Engineer: The target is allophanate hydrolase 2 subunit 1 from Mycetocola reblochoni.

Target sequence: MTTHPAEQLVMSGYGDSALLVSRRHPDPARRWALMQAVAASLRAQRVPGVEAVVATFEDLLVEYDPLVCDGDELRRRIALSAPAEEPPLASGRTVRLPMVYGGDNGPDLDDVAAELGITADQLIDRHSSTDWTVAFTGAPAGAPLHTGEPLGATPIRRRSSPRVRIPAGTVALSGTQGTIYTVEAPGGWRLIGRTPVRIIRQGSDDFVSIRPGDTLRFSPLSEAEFAAFTPVDVAELIS

Starting minibinder: MDLKELASEFLEELEELAEDGDEEALDEFDMIAYSAELFVAYVEKNFPGMSEEKLARKLRKYFRVEFFLYRLFVERNR

Co-folded model of the target and the binder:
């Protein structure tokens, strides 16, 4: 006897014009995957009055105009958007990203390693050996928020005093999560290194190549290799 | 370009959430707003032909997730 994913949806009102959707399931990856599948199906339906469909690590927010879209009908459409079988946990695409670790490009590397109770070299090895799954793309310009196996015994803490101007390409960690700054931005995540790859497409105002479900694999560069790297768009590195 | 002119509706929503939040929520608003200013500067430099309307749509699109996370943060800290 198989429980359909739709039977595990939990929906609650979020103000007068939004629904917060989640999945009652013990596995966070399956919560994420269902939210992604529901979001994709709902977007494809182009429901009149739906203004935004936002899926993140484990939740889905659906914003709508209640003068156009009936909330009870929207709940029904969301339930019908859940697939009958478990959705995939990954896209099948891999993005291999060279990056330099530490130094001026990763000023928090040593502190993060110390907090985890490991050496900087062990942190580099674990980080570069991890398959990182992109959960969603966020601010400012499609930054790929990703998750993977924990790098150590404790979650990585944010800085209490965020930096105001973090360079594009910087790779950062918080908790069990990572991101890559696609453009210069402020932030409090711990900075461990930097990729010379351009995450934003050049010459196109469709900036974002990395998608939810993509796997990121990082490979270490020396400082000399980083400095000599000929920039490429990340789209060329998706396989 | 002035962030308010490009994304007035989005910014008004964000400001309303910041006014409802505590001191920590106000710090998050400032960081989101500054990130949006840097994004606008990036587009002005690299895509100088982009219309104001298209820039506003991209600003709203790319910051929608951050706005959602900020709303959850404010709600959980009430």
């Amino acid at each position: 006897m198989t429980t359909h994913p739709a039977e595990q949806l939990v929906m609650s009102g979020y103000g007068d014009s939004a629904l917060l959707v989640s999945r009652r399931h013990p596995d966070p990856a399956r919560r994420w995957a269902l939210m992604q599948a529901v979001a994709a199906s709902l977007r494809a339906q182009r429901v009149p009055g739906v203004e935004a469909v936002v899926a993140t690590f484990e939740d889905l927010l659906v914003e709508y105009d209640p003068l156009v879209c009936d909330g009870d009908e929207l709940r029904r459409r969301i339930a019908l958007s859940a697939p009958a079988e478990e959705p995939p946990l990954a896209s099948g695409r891999t993005v291999r990203l060279p990056m330099v670790y530490g130094g001026d490009n990763g000023p928090d590397l040593d502190d993060v390693a110390a907090e985890l109770g490991i050496t900087a070299d062990q942190l580099i090895d674990r980080h570069s050996s991890t398959d990182w799954t992109v959960a969603f793309t966020g601010a400012p310009a499609g930054a790929p928020l990703h998750t993977g196996e924990p790098l150590g015994a404790t979650p990585i803490r944010r800085r209490s005093s965020p930096r105001v101007r973090i360079p594009a390409g910087t790779v950062a960690l918080s908790g069990t999560q990572g991101t890559i700054y696609t453009v210069e931005a402020p932030g409090g995540w711990r900075l461990i290194g930097r990729t010379p790859v351009r995450i934003i497409r050049q010459g196109s105002d469709d900036f974002v190549s990395i998608r939810p479900g993509d796997t990121l694999r990082f490979s270490p560069l020396s400082e000399a290799e980083f400095a000599a790297f000929t920039p490429v768009d990340v789209a060329e590195l998706i396989s | 370009m002035d962030l308010k002119e490009l994304a007035s509706e989005f910014l008004e929503e964000l400001e309303e959430l910041a006014e409802d939040g505590d001191e920590e929520a106000l710090d998050e608003f400032d960081m989101i707003a500054y990130s949006a200013e840097l994004f606008v500067a990036y587009v002005e430099k690299n895509f100088p032909g982009m219309s104001e309307e298209k820039l506003a749509r991209k600003l709203r699109k790319y910051f929608r997730v951050e706005f959602f996370l900020y709303r959850l943060f404010v709600e959980r800290n009430r």

Analyst: Every structure and outcome here comes from computational prediction, and none from an assay.

Engineer: The first step mutates the binder with F47N/V65Q. What happens?

Analyst: The pair is predicted to destabilize the complex. F47, in the loop between the binder's second and third helices, rests against the target's S204 and F207, whereas asparagine only grazes S204. On helix 3, glutamine at 65 keeps the target's V54 and hydrogen-bonds to the T137 backbone, but gives up valine's contacts with F136 and G138. The new bond probably fails to repay the lost nonpolar surface. The starting design remains the baseline.

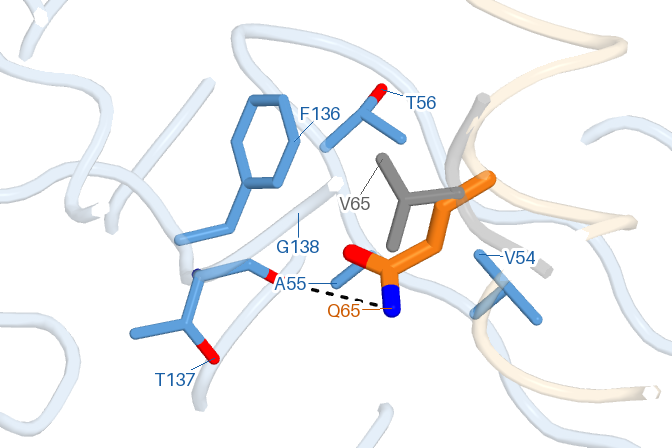
V65Q beside the target's V54, F136, T137 and G138, with the old side chain gray, the new one orange and target residues blue. Here and below, any dashes link polar atoms that lie close in one sampled model; the description keeps to bonds found in a majority of the models.

Engineer: What about Y42R/E75R?

Analyst: That ranks far lower, and no reliable binding arrangement emerges. In the baseline, Y42 on helix 2 covers the target's V183 and I200, while E75 on helix 3 lies against its Y14. A charged arginine may be a poor cover for that hydrophobic pair, but either mutation could be responsible.

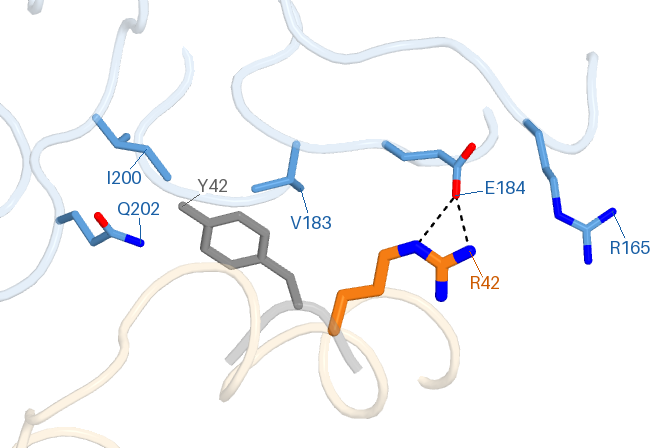
Y42R with the target's R165, V183, E184, I200 and Q202.

Engineer: And F47N/Y62E/V65Q?

Analyst: The modelled interface deteriorates sharply, leaving the binder's position uncertain. Only Y62E separates this from the first step, so the further decline points to it. Y62 on helix 3 spreads across the target's P140, A141, G142, F207 and V208. Glutamate would bring a charge into these largely nonpolar surroundings, where shedding its water is probably costly.

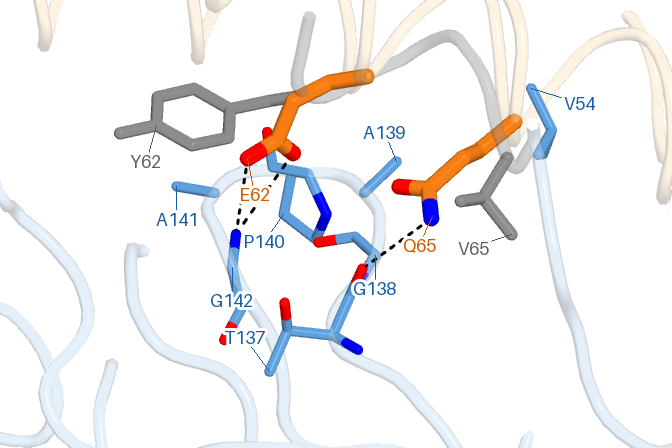
Y62E and V65Q with the target's V54 and the stretch from T137 to G142.

Engineer: How does M50R/R64Y compare?

Analyst: It ranks about level, so the baseline stands. The loop residue M50 only brushes the target's D205 and F207, and arginine there makes a salt bridge to D205. Meanwhile R64 on helix 3 trades its contact with the target's V54 and its salt bridge to E63 for a tyrosine against A52. The gains and losses may simply cancel.

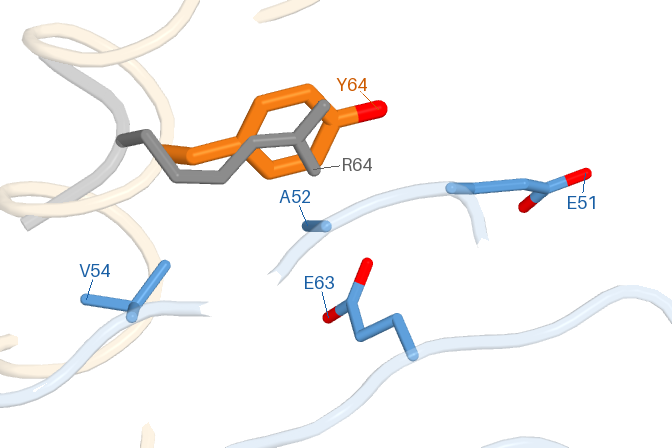
R64Y with the target's E51, A52, V54 and E63.

Engineer: Next is Y62W/R64W/E75D.

Analyst: This one ranks lower, and the binder shifts on the target. W62 touches the target's A139 in place of tyrosine's broad patch. W64 reaches Y14, L61 and E63 but cannot form a salt bridge, and the shorter D75 lets go of Y14. Helix 2 also loses contacts with the target's R165, A185 and F207. The bulky rings may favor a different seating at the expense of that helix.

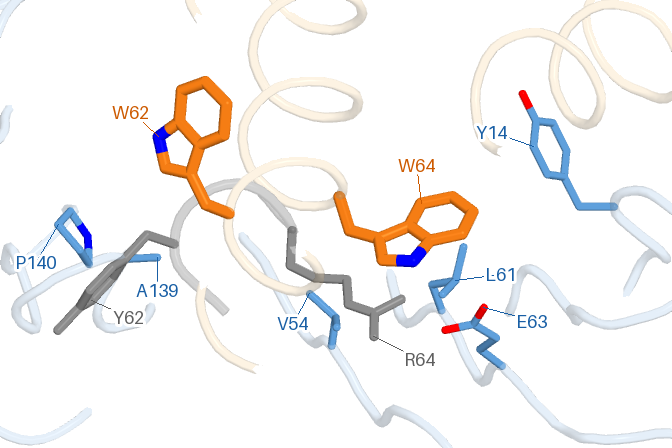
Y62W and R64W, with the old binder laid onto the new pose, near the target's Y14, V54, L61, E63, A139 and P140.

Engineer: What does V43L/E66D do?

Analyst: It is predicted to stabilize the complex substantially and becomes the baseline. Leucine at 43, on helix 2, meets the target's F207 as valine does, with a larger hydrophobic side chain. Aspartate at 66, on helix 3, keeps glutamate's contact with the target's A139 and adds a hydrogen bond to its backbone. Nearby, the binder's Y42 reaches F207, its Y62 hydrogen-bonds to the F207 backbone, and its K58 gains a salt bridge with D205. The fit around these target loops seems better, though neither mutation can take the credit alone.

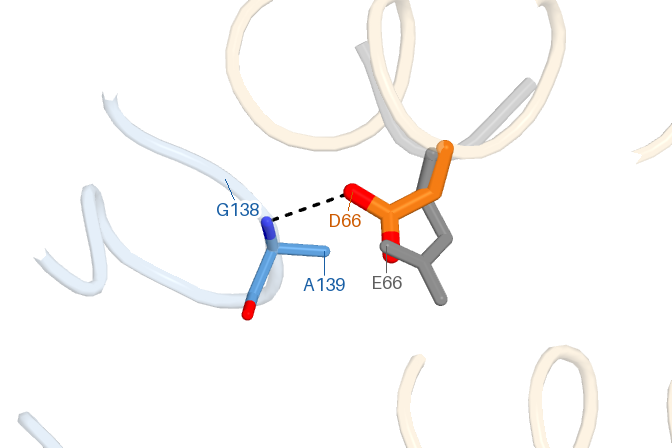
E66D beside the target's G138 and A139.

Engineer: From there, what about L43M/F47E?

Analyst: The result ranks much lower, with no dependable model of the complex. Both baseline residues touch the target's F207, and F47 also lies along S204 and D205. Methionine is still hydrophobic, so I suspect the glutamate more: it removes a ring and could put a negative charge beside D205.

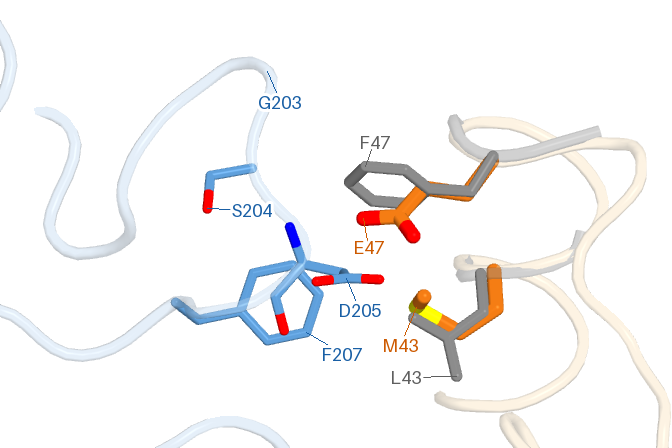
F47E and L43M, with the variant laid onto the earlier design's pose, beside the target's G203, S204, D205 and F207.

Engineer: And M50V/K58N?

Analyst: The modelled interface improves, and both mutations carry forward. Methionine at 50 touches only the target's D205, while valine lies along G203, S204 and D205. On helix 3, asparagine at 58 surrenders lysine's salt bridge to D205 but keeps the backbone hydrogen bond and meets F207. The binder's F47 also extends to the target's R201 and Q202. Smaller side chains may let this loop nestle closer, which would outweigh the lost charge pair.

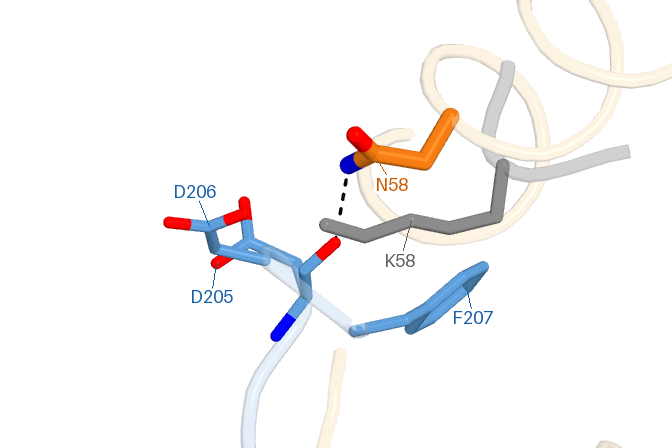
K58N, with the old binder laid onto the new pose, beside the target's D205, D206 and F207.

Engineer: How does L59Q/F68G fare?

Analyst: It is predicted to destabilize the complex severely. F68 on helix 3 sits among the target's L20, V54, T56, D59, L60 and L61, and glycine leaves only faint contact with V54 and L61. At binder position 59, leucine's light touch on the target's F207 disappears with glutamine. The binder moves, and its M31 and Y34 lose contacts as well. Removing the ring is the likelier cause, especially since glycine also tends to weaken helices.

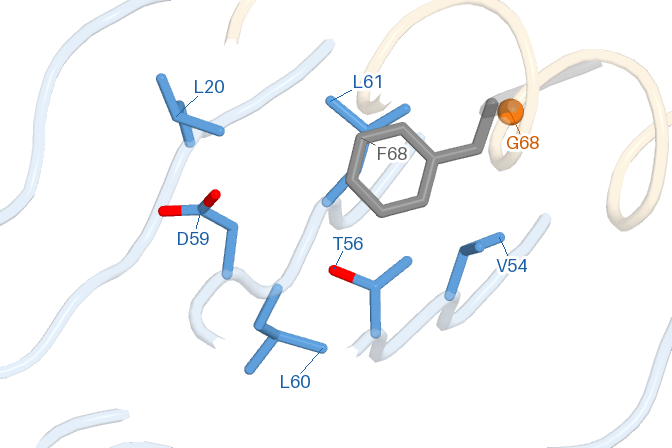
F68G among the target's L20, V54, T56, D59, L60 and L61.

Engineer: What about L59F/D66V?

Analyst: This ranks far below the baseline. Phenylalanine at 59 finds no lasting partner on the target. V66 still touches the target's A139, as D66 does, but its side chain cannot hydrogen-bond and is less comfortable in a helix. The binder's F39 loses the target's F207, and its F47 loses G203 and S204, although new backbone hydrogen bonds form nearby. These contact changes don't fully explain so large a drop.

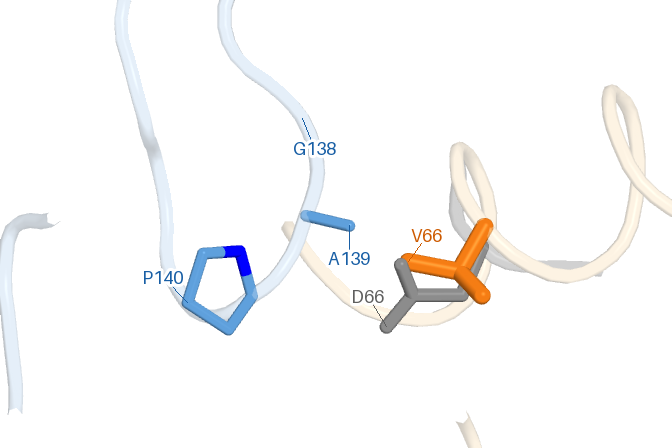
D66V beside the target's G138, A139 and P140.

Engineer: And N46Y/E75L?

Analyst: The modelled interface deteriorates badly, and the binder cannot be placed with confidence. N46 on helix 2 only skims the target's G203, and E75 rests against its Y14. Tyrosine might crowd the loop, and leucine removes a polar group near Y14, but the baseline contacts don't settle the cause.

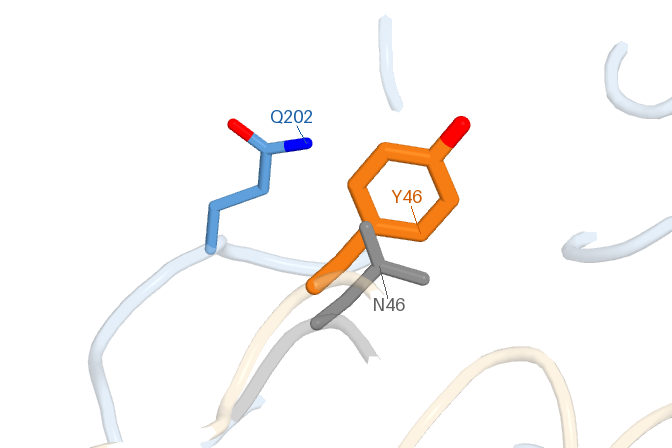
N46Y near the target's Q202.

Engineer: What comes of F47Y/L59R/L69H?

Analyst: It ranks far lower and yields no trustworthy arrangement. By now F47 follows the target's loop from I200 to S204 and touches F207. The binder's L59 is also near F207, and its L69, on helix 3, sits against the target's T56 and F136. All these mutations add polarity where hydrophobic side chains meet the target, a plausible cost that can't be assigned to any one of them.

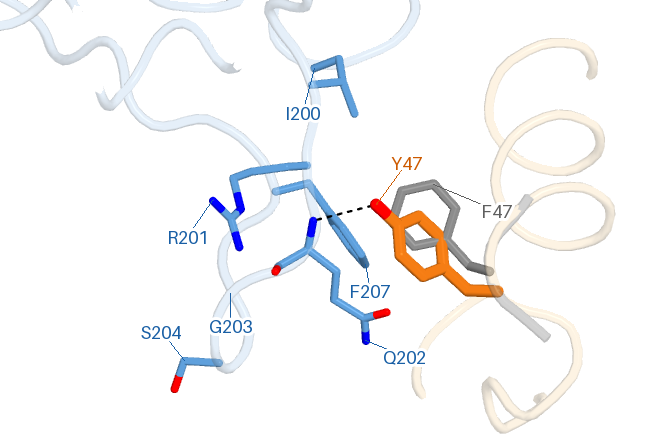
F47Y with the target's I200 through S204 and F207.

Engineer: How about Y62V/D66E/L72R?

Analyst: The ranking is essentially unchanged, and the baseline stays. Tyrosine at 62 touches the target's G138, G142 and F207, while valine meets P140, A141 and F207, so a ring seems dispensable in this combination. E66 holds A139, hydrogen-bonds to its backbone and reaches P140, showing that this bond isn't unique to aspartate. On helix 3, position 72 goes from a leucine grazing the target's Y14 to an arginine forming a salt bridge with its D59.

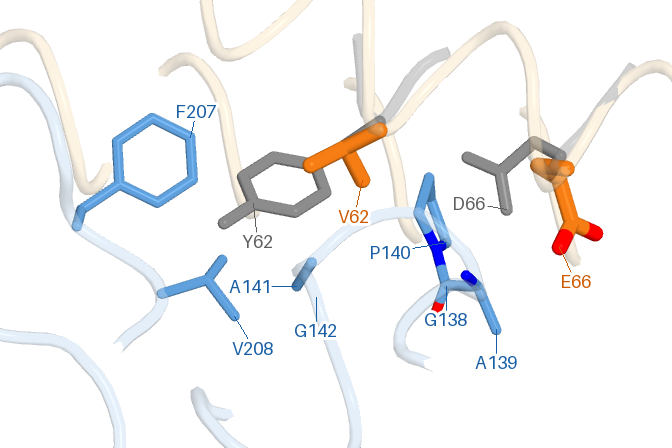
Y62V and D66E with the target's G138 through G142, F207 and V208.

Engineer: What happens with D30W/M31I/L72R?

Analyst: The set is predicted to stabilize the complex, making it the new baseline. R72 again pairs with the target's D59 and now also lies against Y14, giving leucine's marginal position a real role. On helix 2, isoleucine at 31 keeps methionine's contacts with the target's P162 and P186 but drops G187. Neither aspartate nor tryptophan at 30 consistently touches the target. R72 is an appealing explanation, but it also appears in the previous, neutral step, so its share of the gain is uncertain.

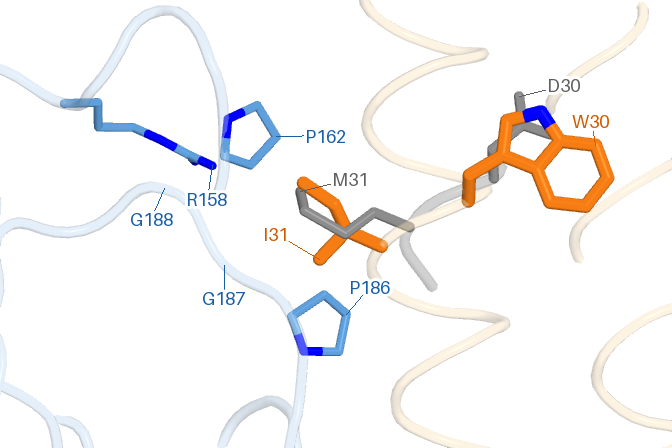
M31I and D30W near the target's R158, P162, P186, G187 and G188.

Engineer: And S35A/V65Q?

Analyst: That ranks lower and is not kept. On helix 2, serine at 35 touches the target's P140, whereas alanine touches P186. Q65 retains valine's contact with the target's V54 and again hydrogen-bonds to the T137 backbone. Every variant containing V65Q ranks lower, which hints that a compact nonpolar residue suits this spot, though the mutation never appears alone.

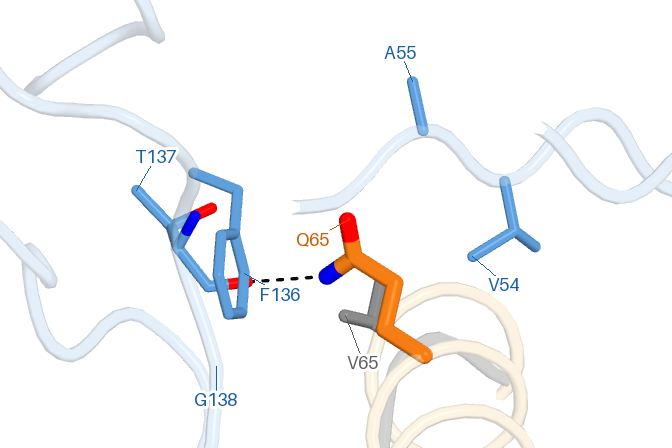
V65Q with the target's V54, A55, F136, T137 and G138.

Engineer: Which design is best overall?

Analyst: The one carrying D30W/M31I/V43L/M50V/K58N/E66D/L72R. It ranks far higher than the start, with a confidently predicted interface.

Final sequence: MDLKELASEFLEELEELAEDGDEEALDEFWIIAYSAELFVAYLEKNFPGVSEEKLARNLRKYFRVDFFLYRRFVERNR

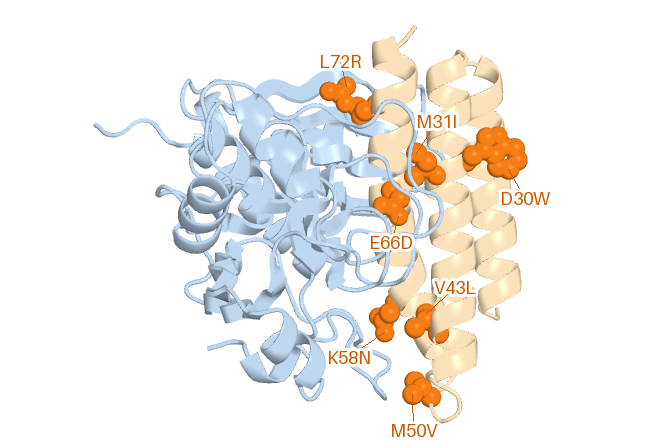
The whole final complex, with the target pale blue, the binder pale orange and side chains that differ from the start as orange spheres.

Engineer: So what does this target want from a binder?

Analyst: The predictions favor hydrophobic cover for the target's V183, I200 and F207, supplied by the binder's F39, Y42, L43 and F47. Binder position 62 suits tyrosine, or valine in one combination, against the target's A141 and F207. Further along helix 3, F68 covers the target's L20, V54 and L61, with V65 and L69 beside it, and on helix 2, I31 and Y34 rest on the target's P186.

Around these patches, they favor a compact valine at binder position 50, asparagine at 58 bonding to the target's D205 backbone, and an acidic residue at 66 bonding to its A139 backbone. The binder's E28, R64 and R72 make salt bridges to the target's R158, E63 and D59, and its E75 hydrogen-bonds to Y14.

They argue against glutamate at binder position 62, glycine at 68, arginine at 42, glutamine at 65, and the replacements tried for F47, L59 and E75, though most of that evidence comes from combined mutations. A new hydrogen bond or salt bridge does not guarantee a better predicted interface, and the designs that rank higher all keep the hydrophobic patches covered.